Fitting a nanobody to a bacterial immunity protein

The site on this immunity protein from Gammaproteobacteria posed a problem of mixed chemistry. Its mostly helical surface placed aromatic rings beside acidic and basic groups, so a binder had to cover greasy patches while accommodating charges of both signs.

Target sequence: MANMKEVIQNETLEDVLTVFALTSDYKQLDRLYTYSNFDVISSGELFAKYNELFHKGILEDKNGTVVKGTNWVAPKFVTDKKYGF

Starting nanobody sequence: QVQLVESGGALVQPGGSLRLSCAASGFTSSNYVMRWYRQAPGKEREWVAYIFSDDDDASYEDSVKGRFTISRDDARNTVYLQMNSLKPEDTAVYYCAKDVLIGRPGGYSSWGQGTQVTVSS

Predicted starting complex, target first:
Amino acid sequence: MANMKEVIQNETLEDVLTVFALTSDYKQLDRLYTYSNFDVISSGELFAKYNELFHKGILEDKNGTVVKGTNWVAPKFVTDKKYGF
Amino acid sequence: QVQLVESGGALVQPGGSLRLSCAASGFTSSNYVMRWYRQAPGKEREWVAYIFSDDDDASYEDSVKGRFTISRDDARNTVYLQMNSLKPEDTAVYYCAKDVLIGRPGGYSSWGQGTQVTVSS
Repeated sequence: MANMKEVIQNETLEDVLTVFALTSDYKQLDRLYTYSNFDVISSGELFAKYNELFHKGILEDKNGTVVKGTNWVAPKFVTDKKYGF
Repeated sequence: QVQLVESGGALVQPGGSLRLSCAASGFTSSNYVMRWYRQAPGKEREWVAYIFSDDDDASYEDSVKGRFTISRDDARNTVYLQMNSLKPEDTAVYYCAKDVLIGRPGGYSSWGQGTQVTVSS
């Protein structure tokens, strides 16, 4: 929980969603950004980027579960273990 | 494409009440999120309240909790914001927004032009 706020503040929306959409549903992501960076919500950017990642094949919906798509690539903060994960 | 129209903004004295309406036209969906947010002159936009179509509970920003209530009338495709115990700090342009989640991936995002609420003696 506390680590998510730091990640949201320091990383791009695309990189955050690439990782955390795999474990958090849209409602949870919406809440996190509502409290941490509301401009992302009020501009429509969260909704647009979330849908874009599916369109790009970075994320896929498999029977109601969000999974890595064929074009999924770990963001740098993951490969660098910047936040311990 | 969904169009949203806010109405109900007015000049009101402190302690007063107003009911804002957000009427949607166009496609109706059972899978959406509706939200109210506001912006005062010279300030950043701030969220006020939101409700997901699949959730009976609304969420409210701390400064309005207990005073404001979001509700919906699906038959009229309209969402309301009941504002009680209004304070000068509530003075702002109030906007509604609707994200229609047709599926994964996909959907539509819509927002209105806003309605002015002024609270002053």

All structures and effects on binding described here were computed, and none was measured. Residues were numbered sequentially along each chain, without an antibody numbering scheme.

At the start, the binder's framework residues Tyr37 and Trp47 lay against target Phe38. Its first two binding loops, CDR1 and CDR2, formed salt bridges with target Asp30, Lys27 and Arg31, while CDR3 covered target Phe47 and Phe54. Each variant was made from the current lead, the best design so far, which was initially the starting nanobody.

Changing glycine 107 to glutamine gave poorer predicted binding. This CDR3 glycine had only grazed target Phe47, and the variant could not be placed confidently on the target. The loop may have needed glycine's small size or flexibility.

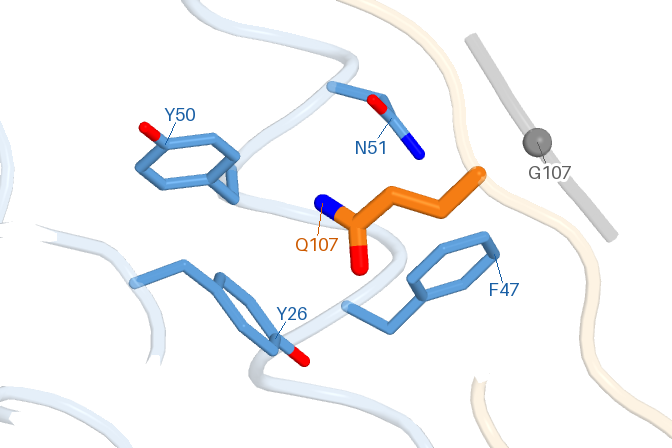
Glycine 107 to glutamine, with the old residue in gray, the new in orange, and target Tyr26, Phe47, Tyr50 and Asn51 in blue. Only one of the repeated predictions is pictured each time, with dashes for its possible hydrogen bonds; the description keeps to bonds found in a majority of the models.

With serine 109 changed to leucine, predicted affinity worsened. The serine, in CDR3, had rested against target Phe47, whereas the leucine variant had no reliable binding geometry. Leucine often suits an aromatic neighbour, but perhaps lacked room here.

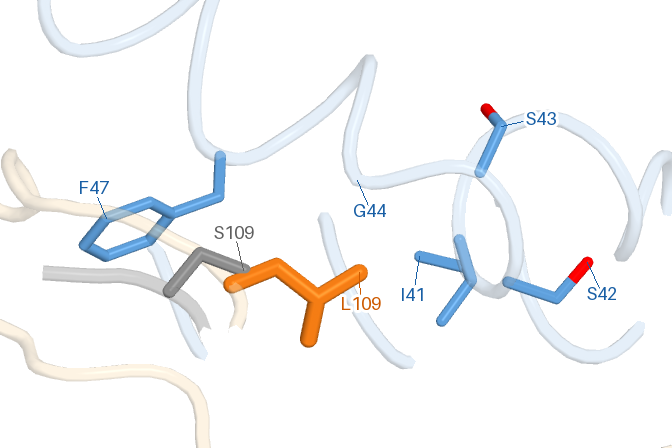
Serine 109 to leucine, overlaid on the earlier pose, near target Ile41, Ser42 and Phe47.

No effect on affinity was expected from glycine 106 to proline, and the edit was not kept. The glycine's backbone hydrogen bond from CDR3 to target Asn51 disappeared, proline found no steady partner, and binder Arg104 lost its packing against target Val66. The contacts did not explain why these losses cost so little.

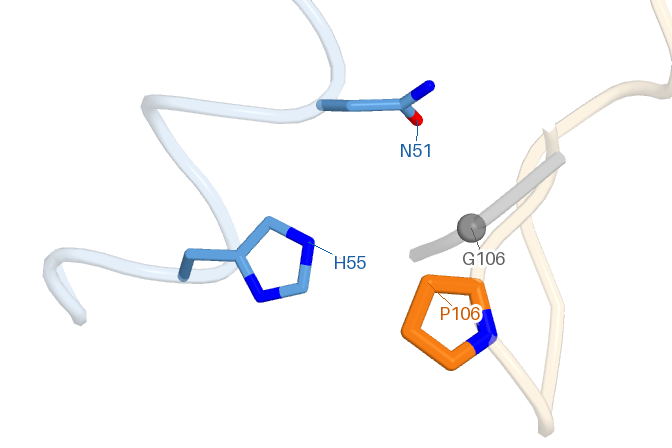
Glycine 106 to proline, near target Asn51 and His55.

For aspartate 99 to tyrosine, modelled binding was about level with the current lead, which stayed in place. This CDR3 aspartate had touched target Phe47 while sitting near the like charge of target Asp30. Tyrosine removed that pairing, kept the packing and hydrogen-bonded to the backbone of target Ile41. Its bulk may have offset those advantages.

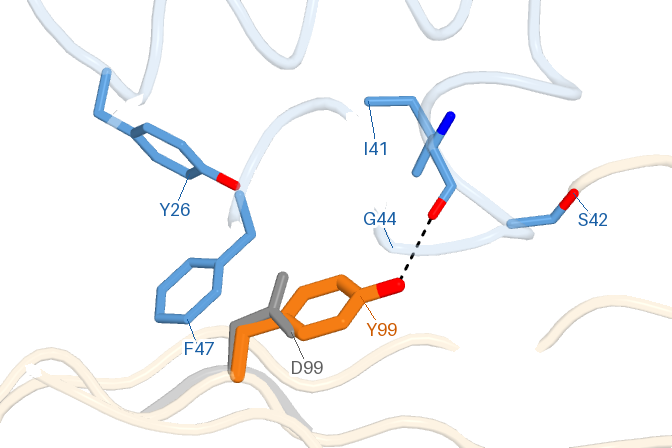
Aspartate 99 to tyrosine, near target Tyr26, Ile41 and Phe47.

When introduced into CDR2, tyrosine 50 to aspartate was predicted to impair binding. The tyrosine had hydrogen-bonded to target Arg31 and leaned on target Thr34. An acid might have paired with that arginine, but no dependable complex emerged, suggesting that charge could not replace the ring's reach.

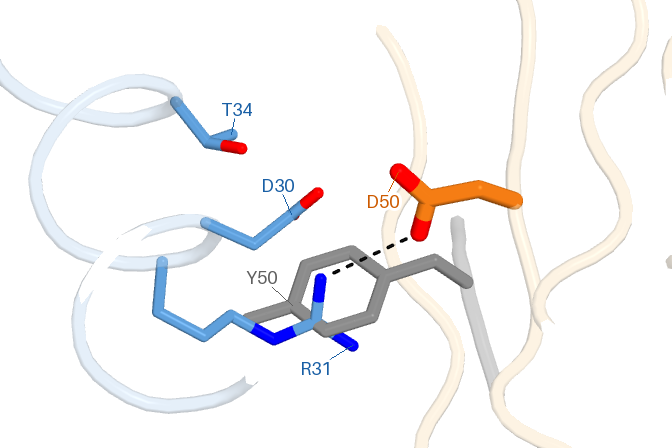
Tyrosine 50 to aspartate, near target Asp30, Arg31 and Thr34.

The variant carrying tyrosine 108 to asparagine underperformed the current lead in predicted binding. This CDR3 tyrosine had scarcely met target Phe47, and the variant's placement was uncertain. Direct contacts explained little, although the ring may have supported the loop itself.

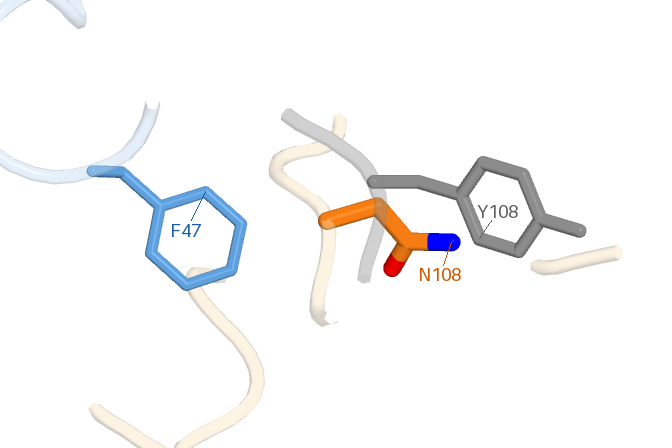
Tyrosine 108 to asparagine, near target Phe47.

Modelling tyrosine 50 to asparagine suggested poorer binding. No trustworthy arrangement replaced the tyrosine's contacts with target Arg31 and Thr34. Since a neutral amide and an acid had both fallen short, the likely common cause was loss of the long aromatic side chain.

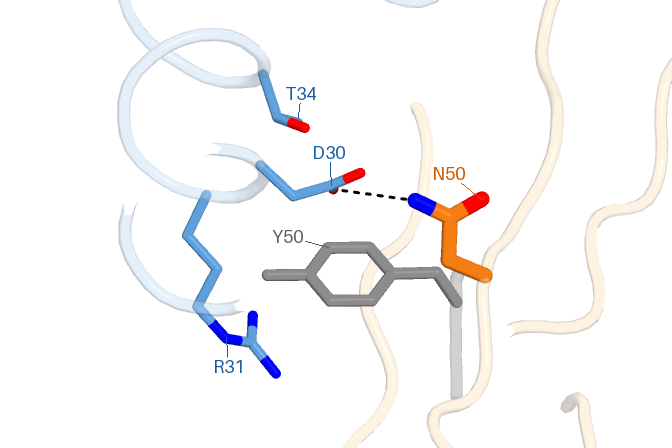
Tyrosine 50 to asparagine, near target Asp30, Arg31 and Thr34.

After arginine 35 was changed to phenylalanine, computed affinity fell. The CDR1 arginine had formed a salt bridge with target Asp30 and packed against target Ile41. The variant found no convincing position, plausibly because phenylalanine offered hydrophobic surface but no partner for the acid.

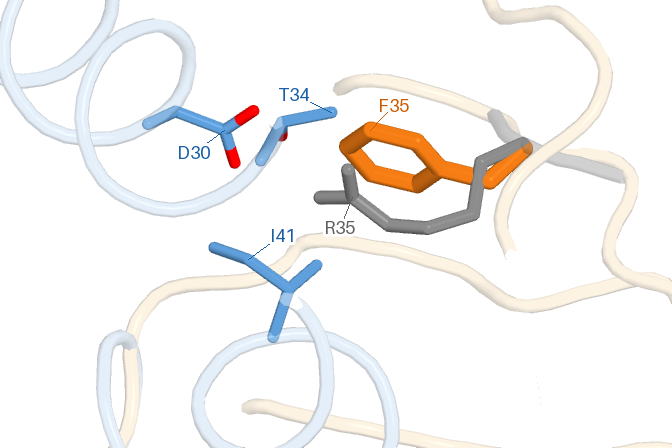
Arginine 35 to phenylalanine, overlaid on the earlier pose, near target Asp30, Thr34 and Ile41.

The expected effect of proline 105 to asparagine on affinity was detrimental. The CDR3 proline had lain against target Phe54, while the variant's contacts could not be assigned with confidence. A flexible, polar residue probably sacrificed both ring packing and backbone restraint.

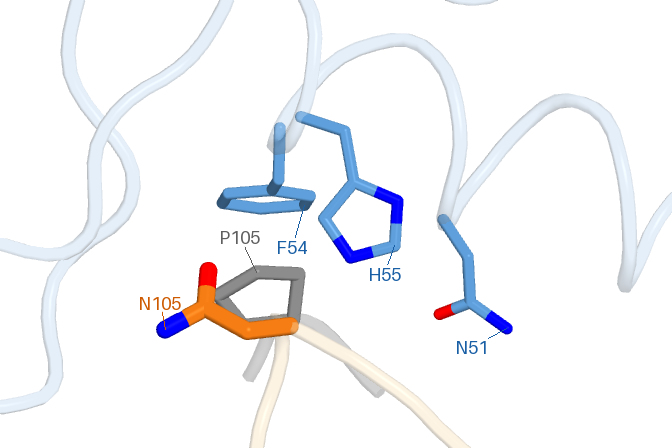
Proline 105 to asparagine, near target Asn51, Phe54 and His55.

For valine 33 to isoleucine, the prediction was improved binding. Valine at this CDR1 position had made no consistent contact, but isoleucine, one carbon larger, reached target Tyr26 and Asp30. Binder Pro105 also gained packing against target Asn51, while binder Phe52 lost its contact with target Asp30. The added carbon seemed to fill a gap, and this variant became the current lead.

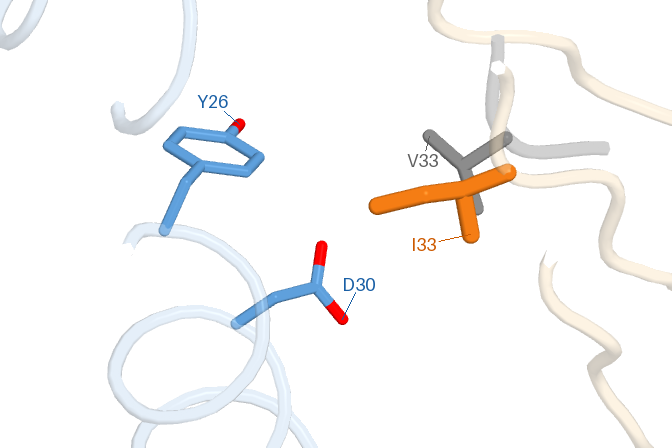
Valine 33 to isoleucine, near target Tyr26 and Asp30.

Introduced alongside Ile33, proline 105 to arginine impaired modelled binding. The proline had by now nestled against target Asn51, Phe54 and His55, and the arginine variant gave no reliable complex. A long, charged chain was probably a poor substitute for the compact ring.

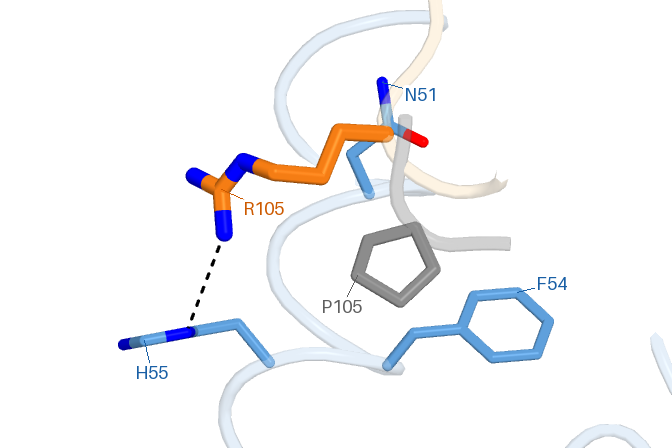
Proline 105 to arginine, near target Asn51, Phe54 and His55.

Assessed on the Ile33 background, serine 109 to leucine fell far below the current lead in predicted binding. Here the serine had only brushed target Phe47, yet leucine again left the binding geometry unresolved. Crowding or a disturbed loop seemed likelier than the loss of an important contact.

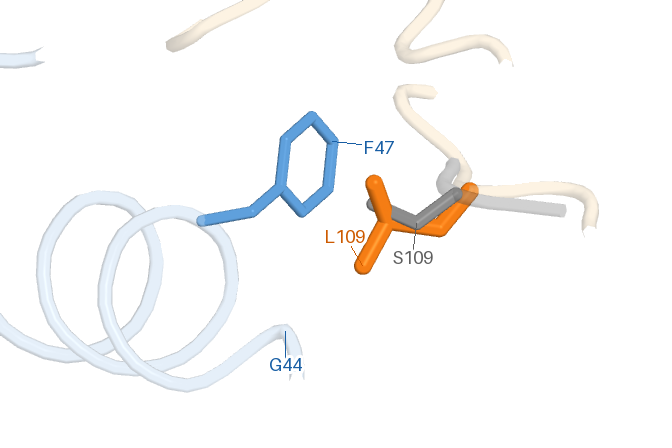
Serine 109 to leucine, near target Gly44 and Phe47.

Calculations on glycine 107 to valine pointed to poorer binding. Both residues merely skimmed target Phe47, but binder Asp99 and Leu101 lost their packing on that ring, and binder Arg104 came away from target Tyr50. Together with the glutamine variant, this suggested that a larger residue here displaced its CDR3 neighbours.

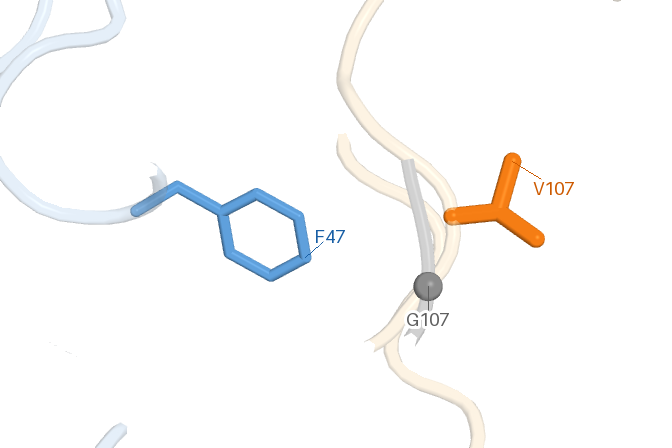
Glycine 107 to valine, near target Phe47.

With aspartate 99 changed to threonine, predicted affinity improved greatly. Threonine kept the packing against target Phe47 without holding a negative charge near target Asp30. Tyrosine had also removed the charge, to no net benefit, so the gain probably required relief of repulsion by a small residue, although tyrosine had been tried without Ile33. The current lead now carried Ile33 and Thr99.

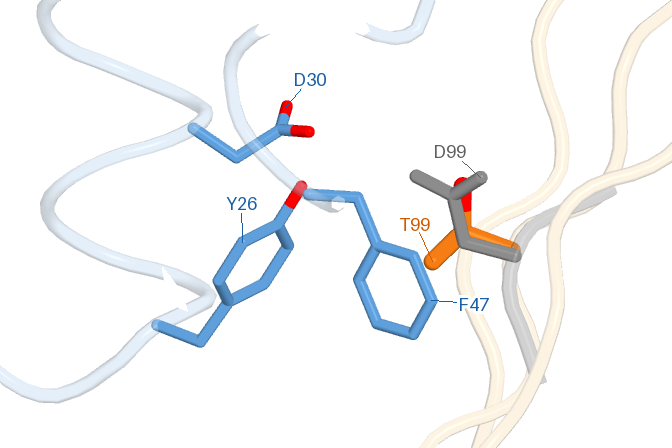
Aspartate 99 to threonine, near target Tyr26, Asp30 and Phe47.

On this background, the computed effect of proline 105 to arginine on affinity was strongly detrimental. Of the proline's contacts with target Asn51, Phe54 and His55, arginine retained only Phe54. Binder Arg104 left target Tyr50, and hydrogen bonds vanished between binder Gly106 and target Asn51 and between binder Trp111 and the backbone of target Ser42. The disturbance apparently spread beyond the loop into the framework.

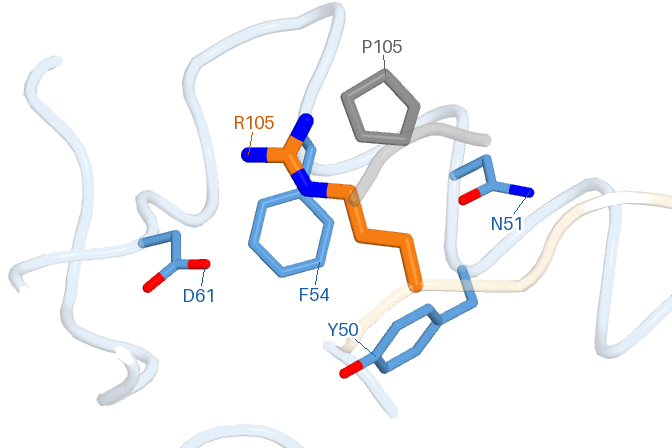
Proline 105 to arginine, with the old binder overlaid on the new pose, near target Tyr50, Asn51, Phe54 and Asp61.

For arginine 104 to glycine, modelled binding weakened relative to the current lead. This CDR3 arginine had packed against target Tyr50, Phe54, Asp61 and Val66, with a salt bridge to Asp61 and a hydrogen bond to the backbone of target Gly64. Glycine kept only glancing contacts. Binder Leu101 and Pro105 lost packing too, and a new contact between binder Ser109 and target Phe47 apparently could not compensate.

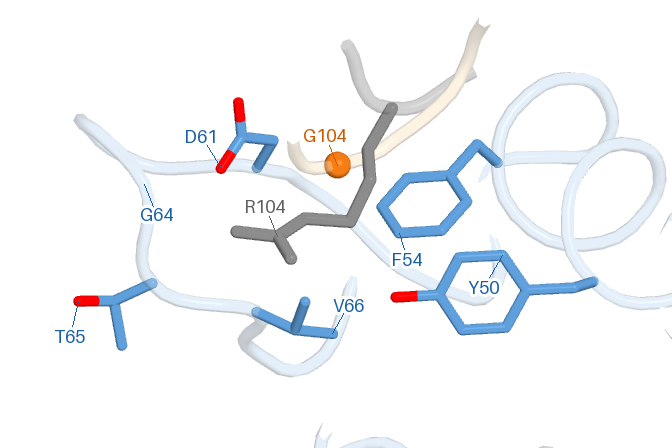
Arginine 104 to glycine, near target Tyr50, Phe54, Asp61, Gly64 and Val66.

When introduced with Ile33 and Thr99 present, glycine 106 to proline severely impaired predicted binding. Proline, which has no backbone amide hydrogen, exchanged the hydrogen bond to target Asn51 for packing against target Tyr26, Phe47 and Tyr50. Binder Pro105 and Ser109 gained contacts, but binder Leu101 left target Phe47 and binder Arg104 left target Tyr50 and Phe54. Since this edit had earlier been neutral despite losing the same bond, the cost probably came from rearranging a better-seated loop.

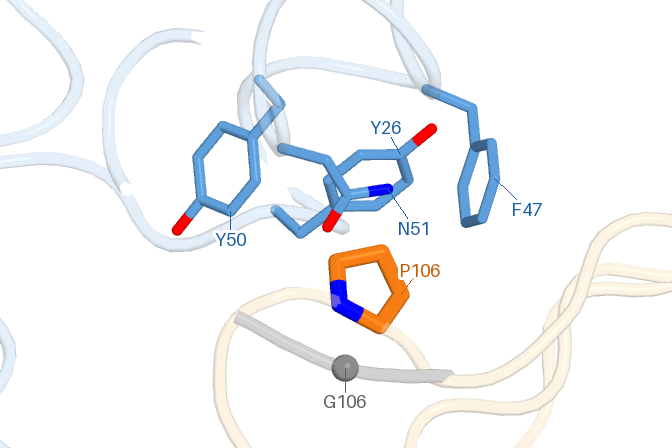
Glycine 106 to proline, with the old binder overlaid on the new pose, near target Tyr26, Phe47, Tyr50 and Asn51.

The best design overall combined valine 33 to isoleucine with aspartate 99 to threonine. It was predicted to bind far better than the start, and its interface was modelled with moderate confidence.

Final sequence: QVQLVESGGALVQPGGSLRLSCAASGFTSSNYIMRWYRQAPGKEREWVAYIFSDDDDASYEDSVKGRFTISRDDARNTVYLQMNSLKPEDTAVYYCAKTVLIGRPGGYSSWGQGTQVTVSS

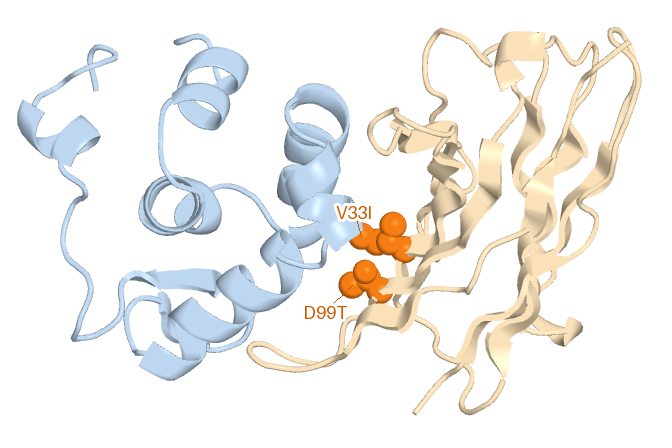
The final complex, with the target in pale blue, the binder in pale orange, and the side chains of binder Ile33 and Thr99 as orange spheres.

Around target Asp30, the predictions favored a binder with a positive partner at position 35, isoleucine's extra reach at 33, and a small, uncharged residue at 99 against target Phe47. They preferred tyrosine at binder position 50 for target Arg31 and Thr34, arginine at 104 to span the aromatic patch and reach target Asp61, and proline at 105 against target Phe54. Binder Tyr37 and Trp47 covered target Phe38, and binder Asp54 paired with target Lys27, although these positions were never varied.

The predictions also favored keeping the binder's Gly106, Gly107, Tyr108 and Ser109, probably for the shape they gave CDR3. They disfavored an acid near target Asp30, short polar replacements for the binder's tyrosines at 50 and 108, and added bulk at 107 or 109, where the loop passed close to target Phe47.